Mutations in a nanobody designed against an HTH arsR-type domain-containing protein

The target was an HTH arsR-type domain-containing protein from Alkaliphilus metalliredigens.

Target sequence: MSLIVETGDFVNVEIYIEMPESYSNLTEQEKITILYMKDNDGKVTTKEVMKILDIKDRRGRKILKDMVDKRLINVRGQGRSTYYVLKH

Starting nanobody (VHH), numbered sequentially along the chain: QVQLQESGGGLVQPGGSLRLSCAASGSISYILRMGWYRQAPGKQREQVATINYDGNTDYADSVKGRFTISRDNAKNTVYLQMNSLKPEDTAVYYCNALVLAPGGRRVDSWGQGTQVTVSS

Predicted structure:
Amino acid sequence: MSLIVETGDFVNVEIYIEMPESYSNLTEQEKITILYMKDNDGKVTTKEVMKILDIKDRRGRKILKDMVDKRLINVRGQGRSTYYVLKH
Amino acid sequence: QVQLQESGGGLVQPGGSLRLSCAASGSISYILRMGWYRQAPGKQREQVATINYDGNTDYADSVKGRFTISRDNAKNTVYLQMNSLKPEDTAVYYCNALVLAPGGRRVDSWGQGTQVTVSS
């Protein structure tokens, strides 16, 4: 069920938000990563991706780089403090 | 909560075949891995076969070539086709699922087990 209701200052706007149909065009690894981020305050690290997807560091970095290139997520921090956030 | 419903166990003669099924239900955002483990009396539980979200499979050496794991993504169901069964395959077979639950937690769930008996 989906319905987006615009309201002024009330907090009811998000009550009936569904995932967009474009979600189905992502790779399985991208879907899993986004689902995790949505329930992790919009954030993810490379180590978390490695754990969730059961993959090595190089593969995790590649997935996240591709997601940044697709404008799905943004990079934050530097070096060991690097993490990724859902766009918007 | 995640629930696993197993079926397909039973009694079979050596050389026979059985097909186990396991359906996952409940609060699931995504299934990361499903599989089958078994435990014979007096023995430790051992992995039999697993299938990852990407379709990669892993088998115990003792069952390679005889057992095949497969998954129906639409039904959140995994199958274990067991051929050329031997008395040594007698055990309780447990379904296992590693899921991404709502709230972002990884949850490792187990079925109640189904008895497979290969009668000599």

All structures and binding changes described here were predicted computationally, not observed experimentally.

Trial 1. The starting nanobody served as the first template, meaning the best design so far. L32F replaced its CDR1 residue Leu32, which rested against target Ile32. In this binder, the mutation was predicted to reduce binding. The variant could not be placed reliably on the target, but a rigid aromatic ring may have fitted this aliphatic contact less well than leucine.

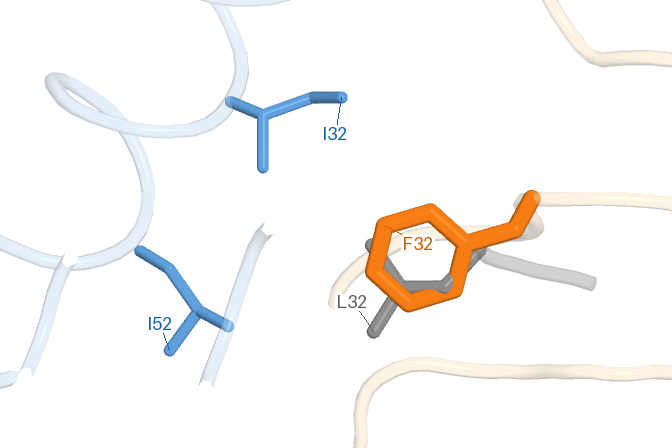
L32F beside target Ile32 and Ile52, with the old side chain in gray, the new one in orange and target residues in blue. These views use one predicted model apiece and draw its polar contacts as dashes; the text counts only contacts that most of the models share.

Trial 2. L32W put tryptophan in place of the same leucine, the partner of target Ile32. Were it adopted, the target was expected to be held more weakly, so Leu32 stayed. No dependable binding mode emerged. Together with the phenylalanine result, this suggested limited room for an aromatic side chain.

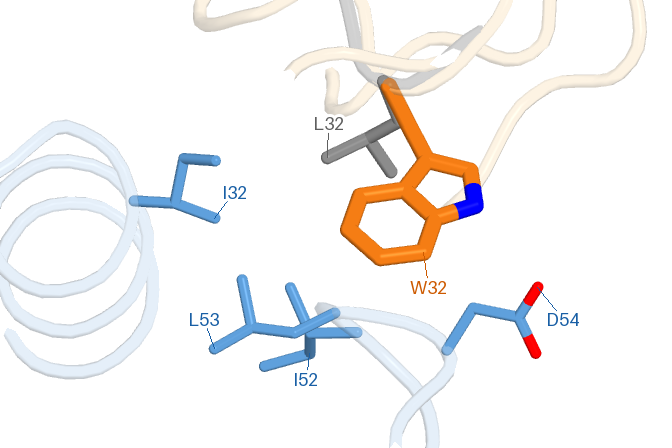
L32W overlaid on the template's pose, with target Ile32, Ile52, Leu53 and Asp54.

Trial 3. L32V+Y53Q changed both Leu32 and the CDR2 residue Tyr53. The tyrosine lay against target Gln29, Ile32 and Leu53, and hydrogen-bonded to Gln29 and the Leu53 backbone. Grafting the pair onto the template loosened its predicted grip on the target. The new contacts were uncertain. Both mutations removed nonpolar surface, a plausible cost on this hydrophobic patch, but their effects could not be separated.

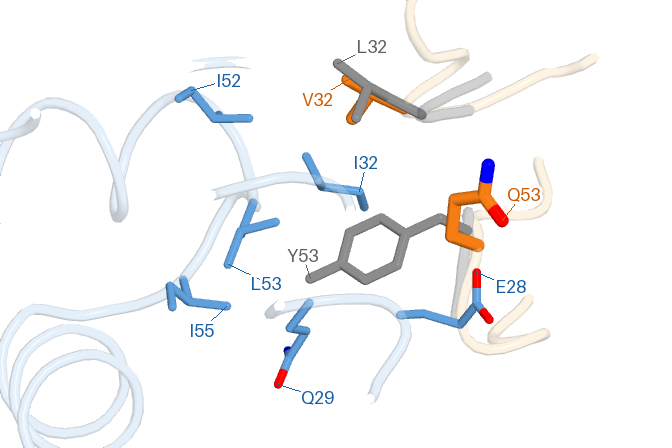
L32V+Y53Q overlaid on the template's pose, with target residues including Gln29, Ile32, Ile52 and Leu53.

Trial 4. Y30F+G104R altered CDR1 and CDR3. Binder Tyr30 hydrogen-bonded to target Glu28 and leaned on Ile32 and Leu35, while binder Gly104 only grazed target Tyr36 and Asp39. The pair, when placed in the template, shifted computed binding unfavorably and left the bound orientation unresolved. Either the missing tyrosine hydroxyl or the bulk of arginine could have been responsible.

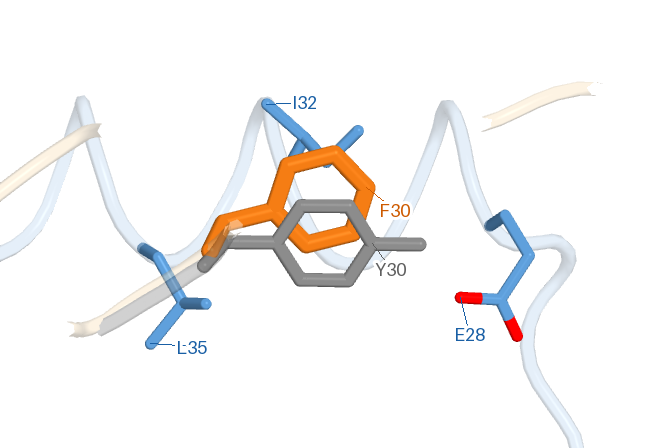
Y30F from the double mutant, overlaid on the template's pose, with target Glu28, Ile32 and Leu35.

Trial 5. Y30R+L100Y replaced binder Tyr30, the partner of target Glu28, Ile32 and Leu35, along with CDR3 Leu100, which sat against target Tyr36. In this binder, the combination reduced modelled binding. No trustworthy complex was obtained. Arginine could in principle pair with Glu28, but any such benefit was apparently outweighed, perhaps by disturbed hydrophobic packing at either position.

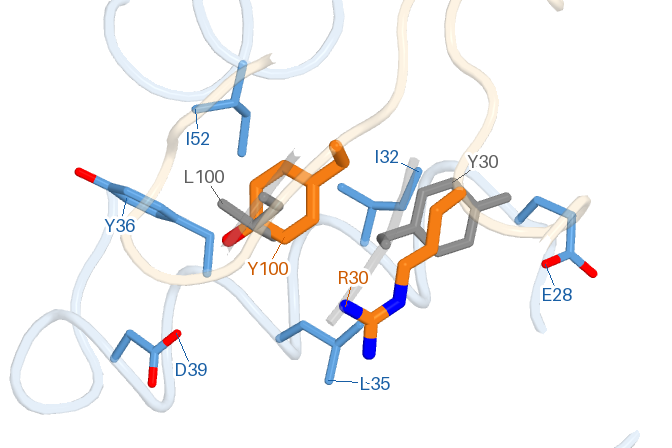
Y30R+L100Y with target Glu28, Ile32, Leu35, Tyr36, Asp39 and Ile52.

Trial 6. Y30F alone kept the ring that met target Ile32 and Leu35 and removed the hydroxyl directed at Glu28. With this mutation adopted, the target was predicted to be held more weakly. Although the variant's contacts could not be assigned, only the hydroxyl differed, which suggested that its hydrogen bond to the carboxylate helped anchor CDR1.

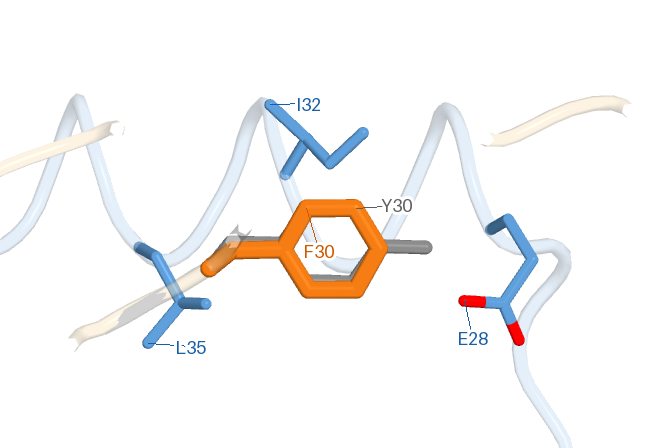
Y30F overlaid on the template's pose, with target Glu28, Ile32 and Leu35.

Trial 7. L100S substituted a small polar residue for the binder leucine that contacted target Tyr36. Grafting it onto the template greatly loosened the computed grip, and the starting design remained in place. The variant had no well-defined position on the target. Serine was probably too short and too polar to cover the tyrosine ring as leucine had.

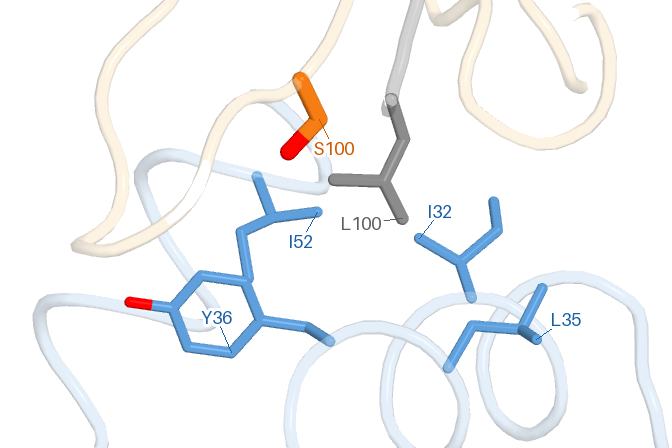
L100S overlaid on the template's pose, with target Ile32, Leu35, Tyr36 and Ile52.

Trial 8. G104A added a methyl group to CDR3 Gly104, which had only brushed target Tyr36 and Asp39. When placed in the template, it shifted predicted binding favorably and was carried forward. Ala104 packed against both target residues, and the nanobody settled into a shifted pose. The methyl group probably filled a small gap, and replacing glycine may also have made the loop less flexible.

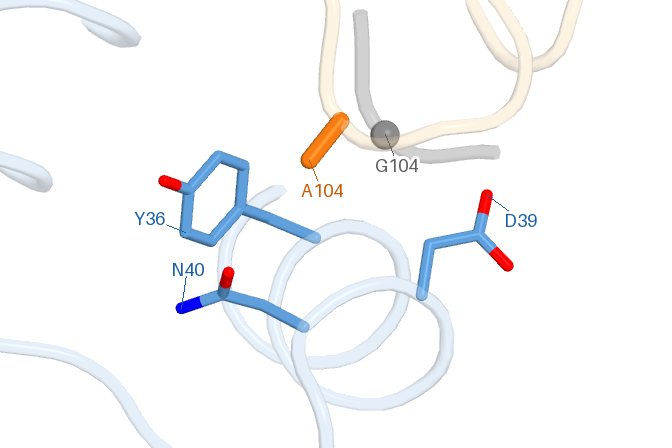
G104A with target Tyr36, Asp39 and Asn40.

Trial 9. Y53E+A104N was made in the G104A template. There, binder Tyr53 hydrogen-bonded to target Gln29 and lay against Gln29, Ile32 and Leu53, while binder Ala104 met target Tyr36 and Asp39. In this binder, the pair sharply reduced predicted binding and gave no reliable complex. Glutamate may have been costly to bury against nonpolar residues, and asparagine may have crowded the alanine site; neither effect was isolated.

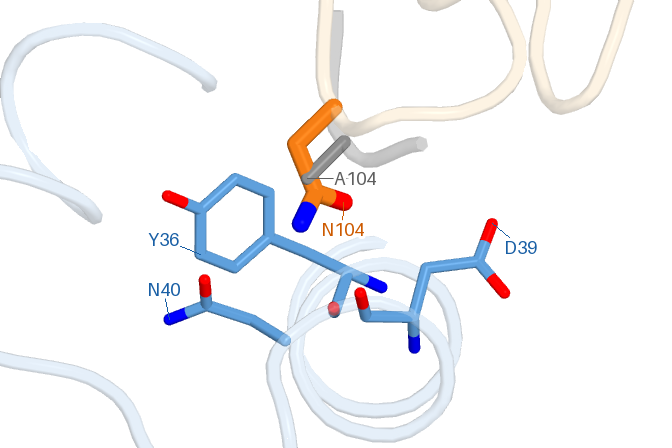
A104N from the double mutant, overlaid on the template's pose, with target Tyr36, Asp39 and Asn40.

Trial 10. A101K+A104M lengthened two CDR3 side chains: Ala101, in marginal contact with target Asp39, and Ala104, seated against target Tyr36 and Asp39. Were both adopted, the target was expected to be held far more weakly. The resulting interface could not be defined. Methionine may have exceeded the space available at position 104, although the lysine could equally have disturbed the loop.

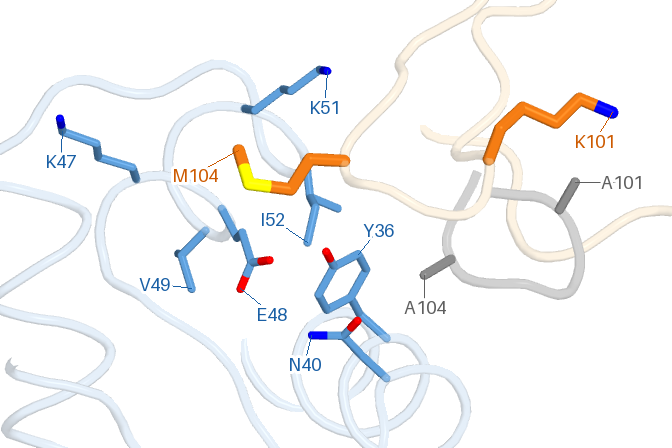
A101K+A104M overlaid on the template's pose, with target residues including Tyr36, Asn40, Glu48 and Lys51.

Trial 11. R33K+L98I made two conservative exchanges. CDR1 Arg33 lightly touched target Asp54, and CDR3 Leu98 had no persistent target contact. Grafting the pair onto the template improved its modelled grip, and both mutations joined G104A in the new template. Lys33 still only skimmed Asp54, and Ile98 gained no steady partner. The contacts therefore did not explain the gain, and neither mutation could be credited alone.

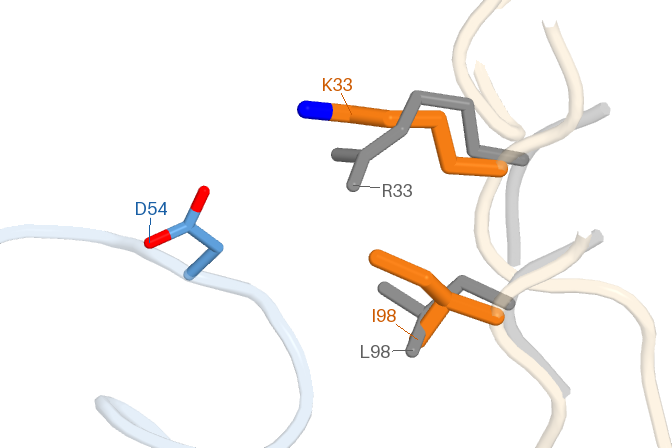
R33K+L98I with target Asp54.

Trial 12. Y30F+G55D changed binder Tyr30, still engaged with target Glu28, Ile32 and Leu35, and CDR2 Gly55, which had no consistent contact with the target. The pair, when placed in the template, shifted computed binding unfavorably. The pose moved, and Phe30 kept the packing against Ile32 and Leu35 but lacked the bond to Glu28. Binder Asp55 found no stable partner. The lost hydrogen bond was the likeliest cause.

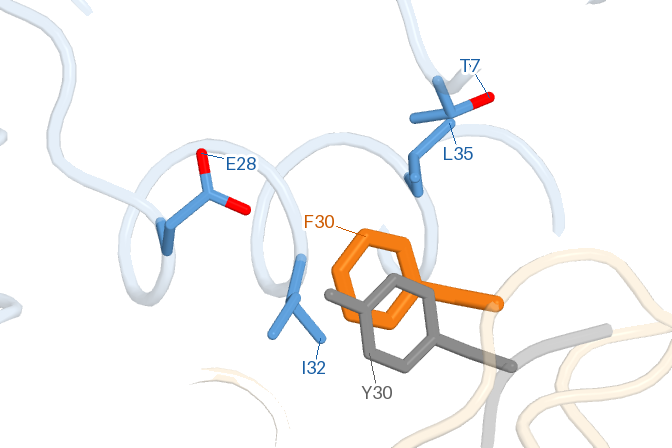
Y30F from the double mutant, with target Thr7, Glu28, Ile32 and Leu35.

Trial 13. Y30F was next made alone in the same template, where Tyr30 bonded to target Glu28 and rested on Ile32 and Leu35. In this binder, it reduced predicted binding severely, and no convincing binding mode remained. This again pointed to a role for the hydroxyl. The milder loss in trial 12 hinted that G55D had partly compensated, although no contact accounted for that.

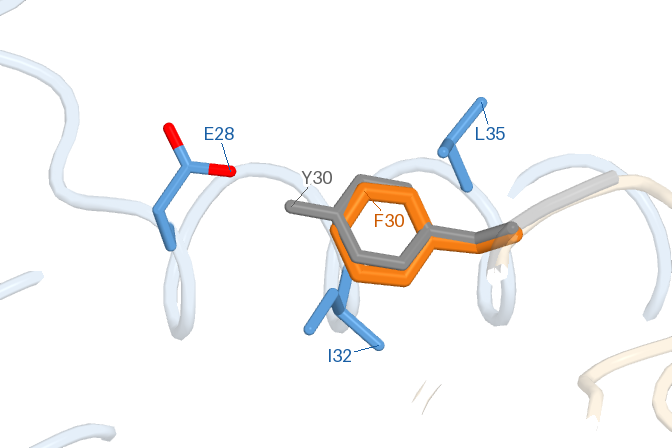
The single mutation Y30F overlaid on the template's pose, with target Glu28, Ile32 and Leu35.

Trial 14. S29R replaced CDR1 Ser29, which scarcely reached target Leu35 and Asp39. With the mutation adopted, the target was predicted to be held more tightly, and S29R was added to the template. Arg29 formed a salt bridge with Asp39. Its length and positive charge probably allowed it to engage a carboxylate that lay at the limit of serine's reach.

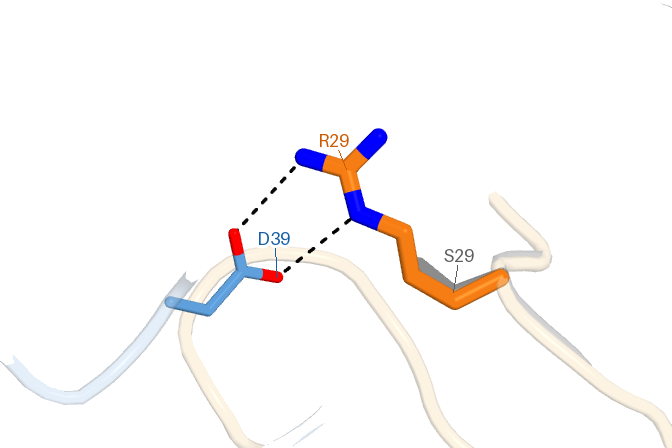
S29R with target Asp39, the previous binder overlaid on the new pose.

Trial 15. P102Y exchanged CDR3 Pro102, in glancing contact with target Asp39, for tyrosine. Grafting it onto the template left the computed grip essentially unchanged, and proline was retained. Tyr102 likewise made little contact with Asp39, although the pose shifted and binder Arg29 came to rest on target Leu35. Position 102 appeared peripheral enough to accept a ring without profiting from it.

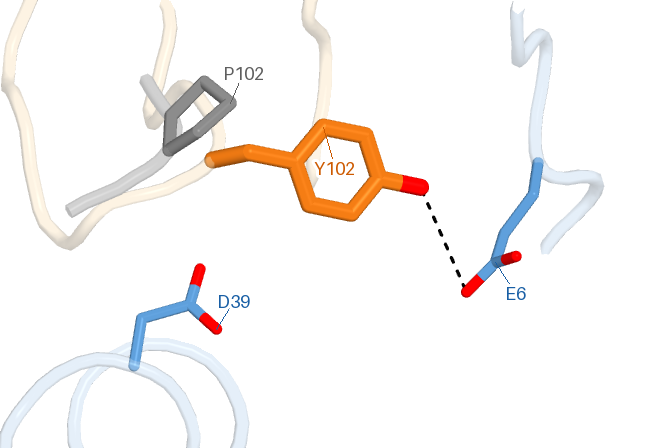
P102Y with target Glu6 and Asp39.

Trial 16. P102H+A104H introduced histidines at binder Pro102, which grazed target Asp39, and binder Ala104, which by then nestled against target Tyr36, Asp39 and Asn40. When placed in the template, the pair shifted predicted binding very unfavorably. His102 remained marginal, while His104 kept the alanine's neighbors and added a hydrogen bond to the Asp39 backbone. Elsewhere, binder Tyr53 lost its bond to the backbone of target Leu53. Extra bulk in CDR3 may thus have won a local contact at the expense of the overall fit, though neither histidine was tested alone.

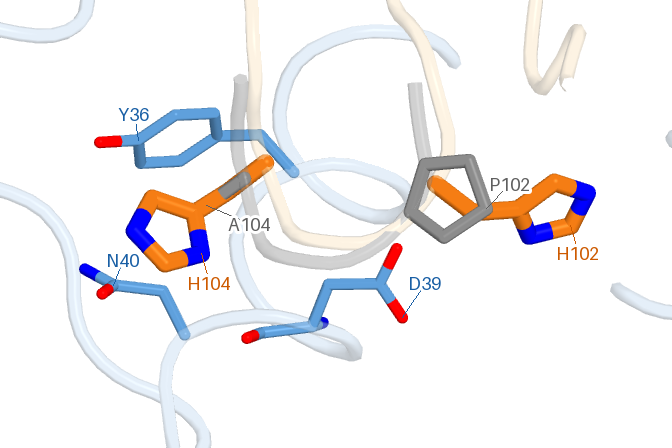
P102H+A104H with target Tyr36, Asp39 and Asn40.

Trial 17. L100N placed an amide at binder Leu100, which in this template contacted target Leu35 and Tyr36. In this binder, the mutation greatly reduced modelled binding and left the complex poorly defined. Asparagine is much closer to leucine in size than serine is, so the two results together suggested that this position needed nonpolar character.

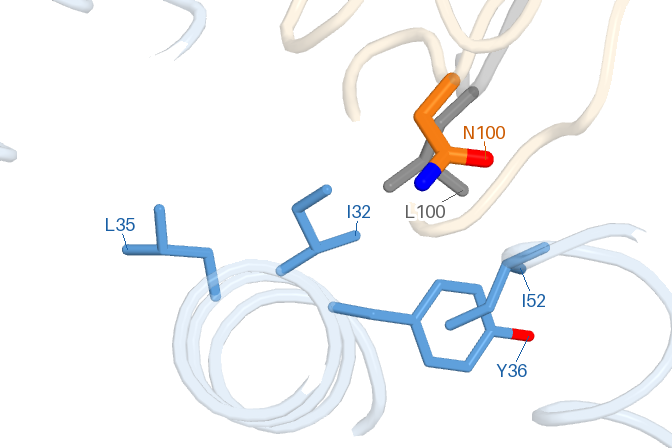
L100N with target Ile32, Leu35, Tyr36 and Ile52.

Trial 18. R29F substituted phenylalanine for the binder arginine paired with target Asp39. Were it adopted, the target was expected to be held far more weakly, so Arg29 stayed. No new contacts could be assigned with confidence. A neutral ring cannot form a salt bridge, which suggested that arginine's advantage over serine had come from charge and reach rather than bulk alone.

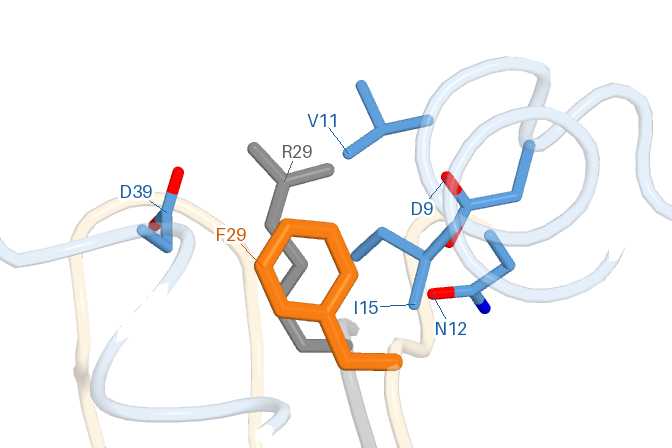
R29F with target Asp9, Val11, Asn12, Ile15 and Asp39.

The best design overall was the template established in trial 14, carrying S29R+R33K+L98I+G104A. Its predicted binding was far better than that of the starting nanobody, and its interface was modelled with moderate confidence.

Final sequence: QVQLQESGGGLVQPGGSLRLSCAASGSIRYILKMGWYRQAPGKQREQVATINYDGNTDYADSVKGRFTISRDNAKNTVYLQMNSLKPEDTAVYYCNAIVLAPGARRVDSWGQGTQVTVSS

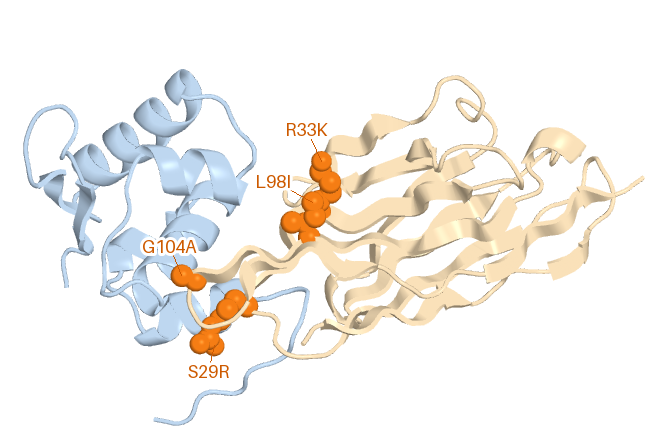
The whole final complex, with the target in pale blue, the binder in pale orange and the side chains that differ from the start as orange spheres.

Overall, the predictions favored a binder that covered the target's helical hydrophobic surface, formed by Ile32, Leu35, Tyr36, Ile52 and Leu53, while engaging the polar groups around it. Tyrosine served both purposes. In the final model, binder Tyr30 lay against target Val11, Ile32 and Leu35 and hydrogen-bonded to Glu28, while binder Tyr53 covered target Gln29, Ile32 and Leu53 and bonded to Gln29 and the Leu53 backbone. Leucine was preferred at binder position 32, against target Ile32 and Ile52, and at position 100, against target Leu35 and Tyr36.

Around target Asp39, the predictions favored a long, positively charged side chain at binder position 29 and a small alanine at 104, next to a backbone hydrogen bond from binder Gly103. The final model also showed binder Lys33 in a salt bridge with target Asp54, and binder Arg106 bonded to the backbone of target Lys51, although their individual contributions were not tested.

The predictions argued against removing the hydroxyl of binder Tyr30, placing aromatic residues at binder positions 29 or 32, and making position 100 polar. Variants that replaced Tyr53 or carried something larger than alanine at 104 also fared worse, but that evidence came only from paired mutations and was less certain.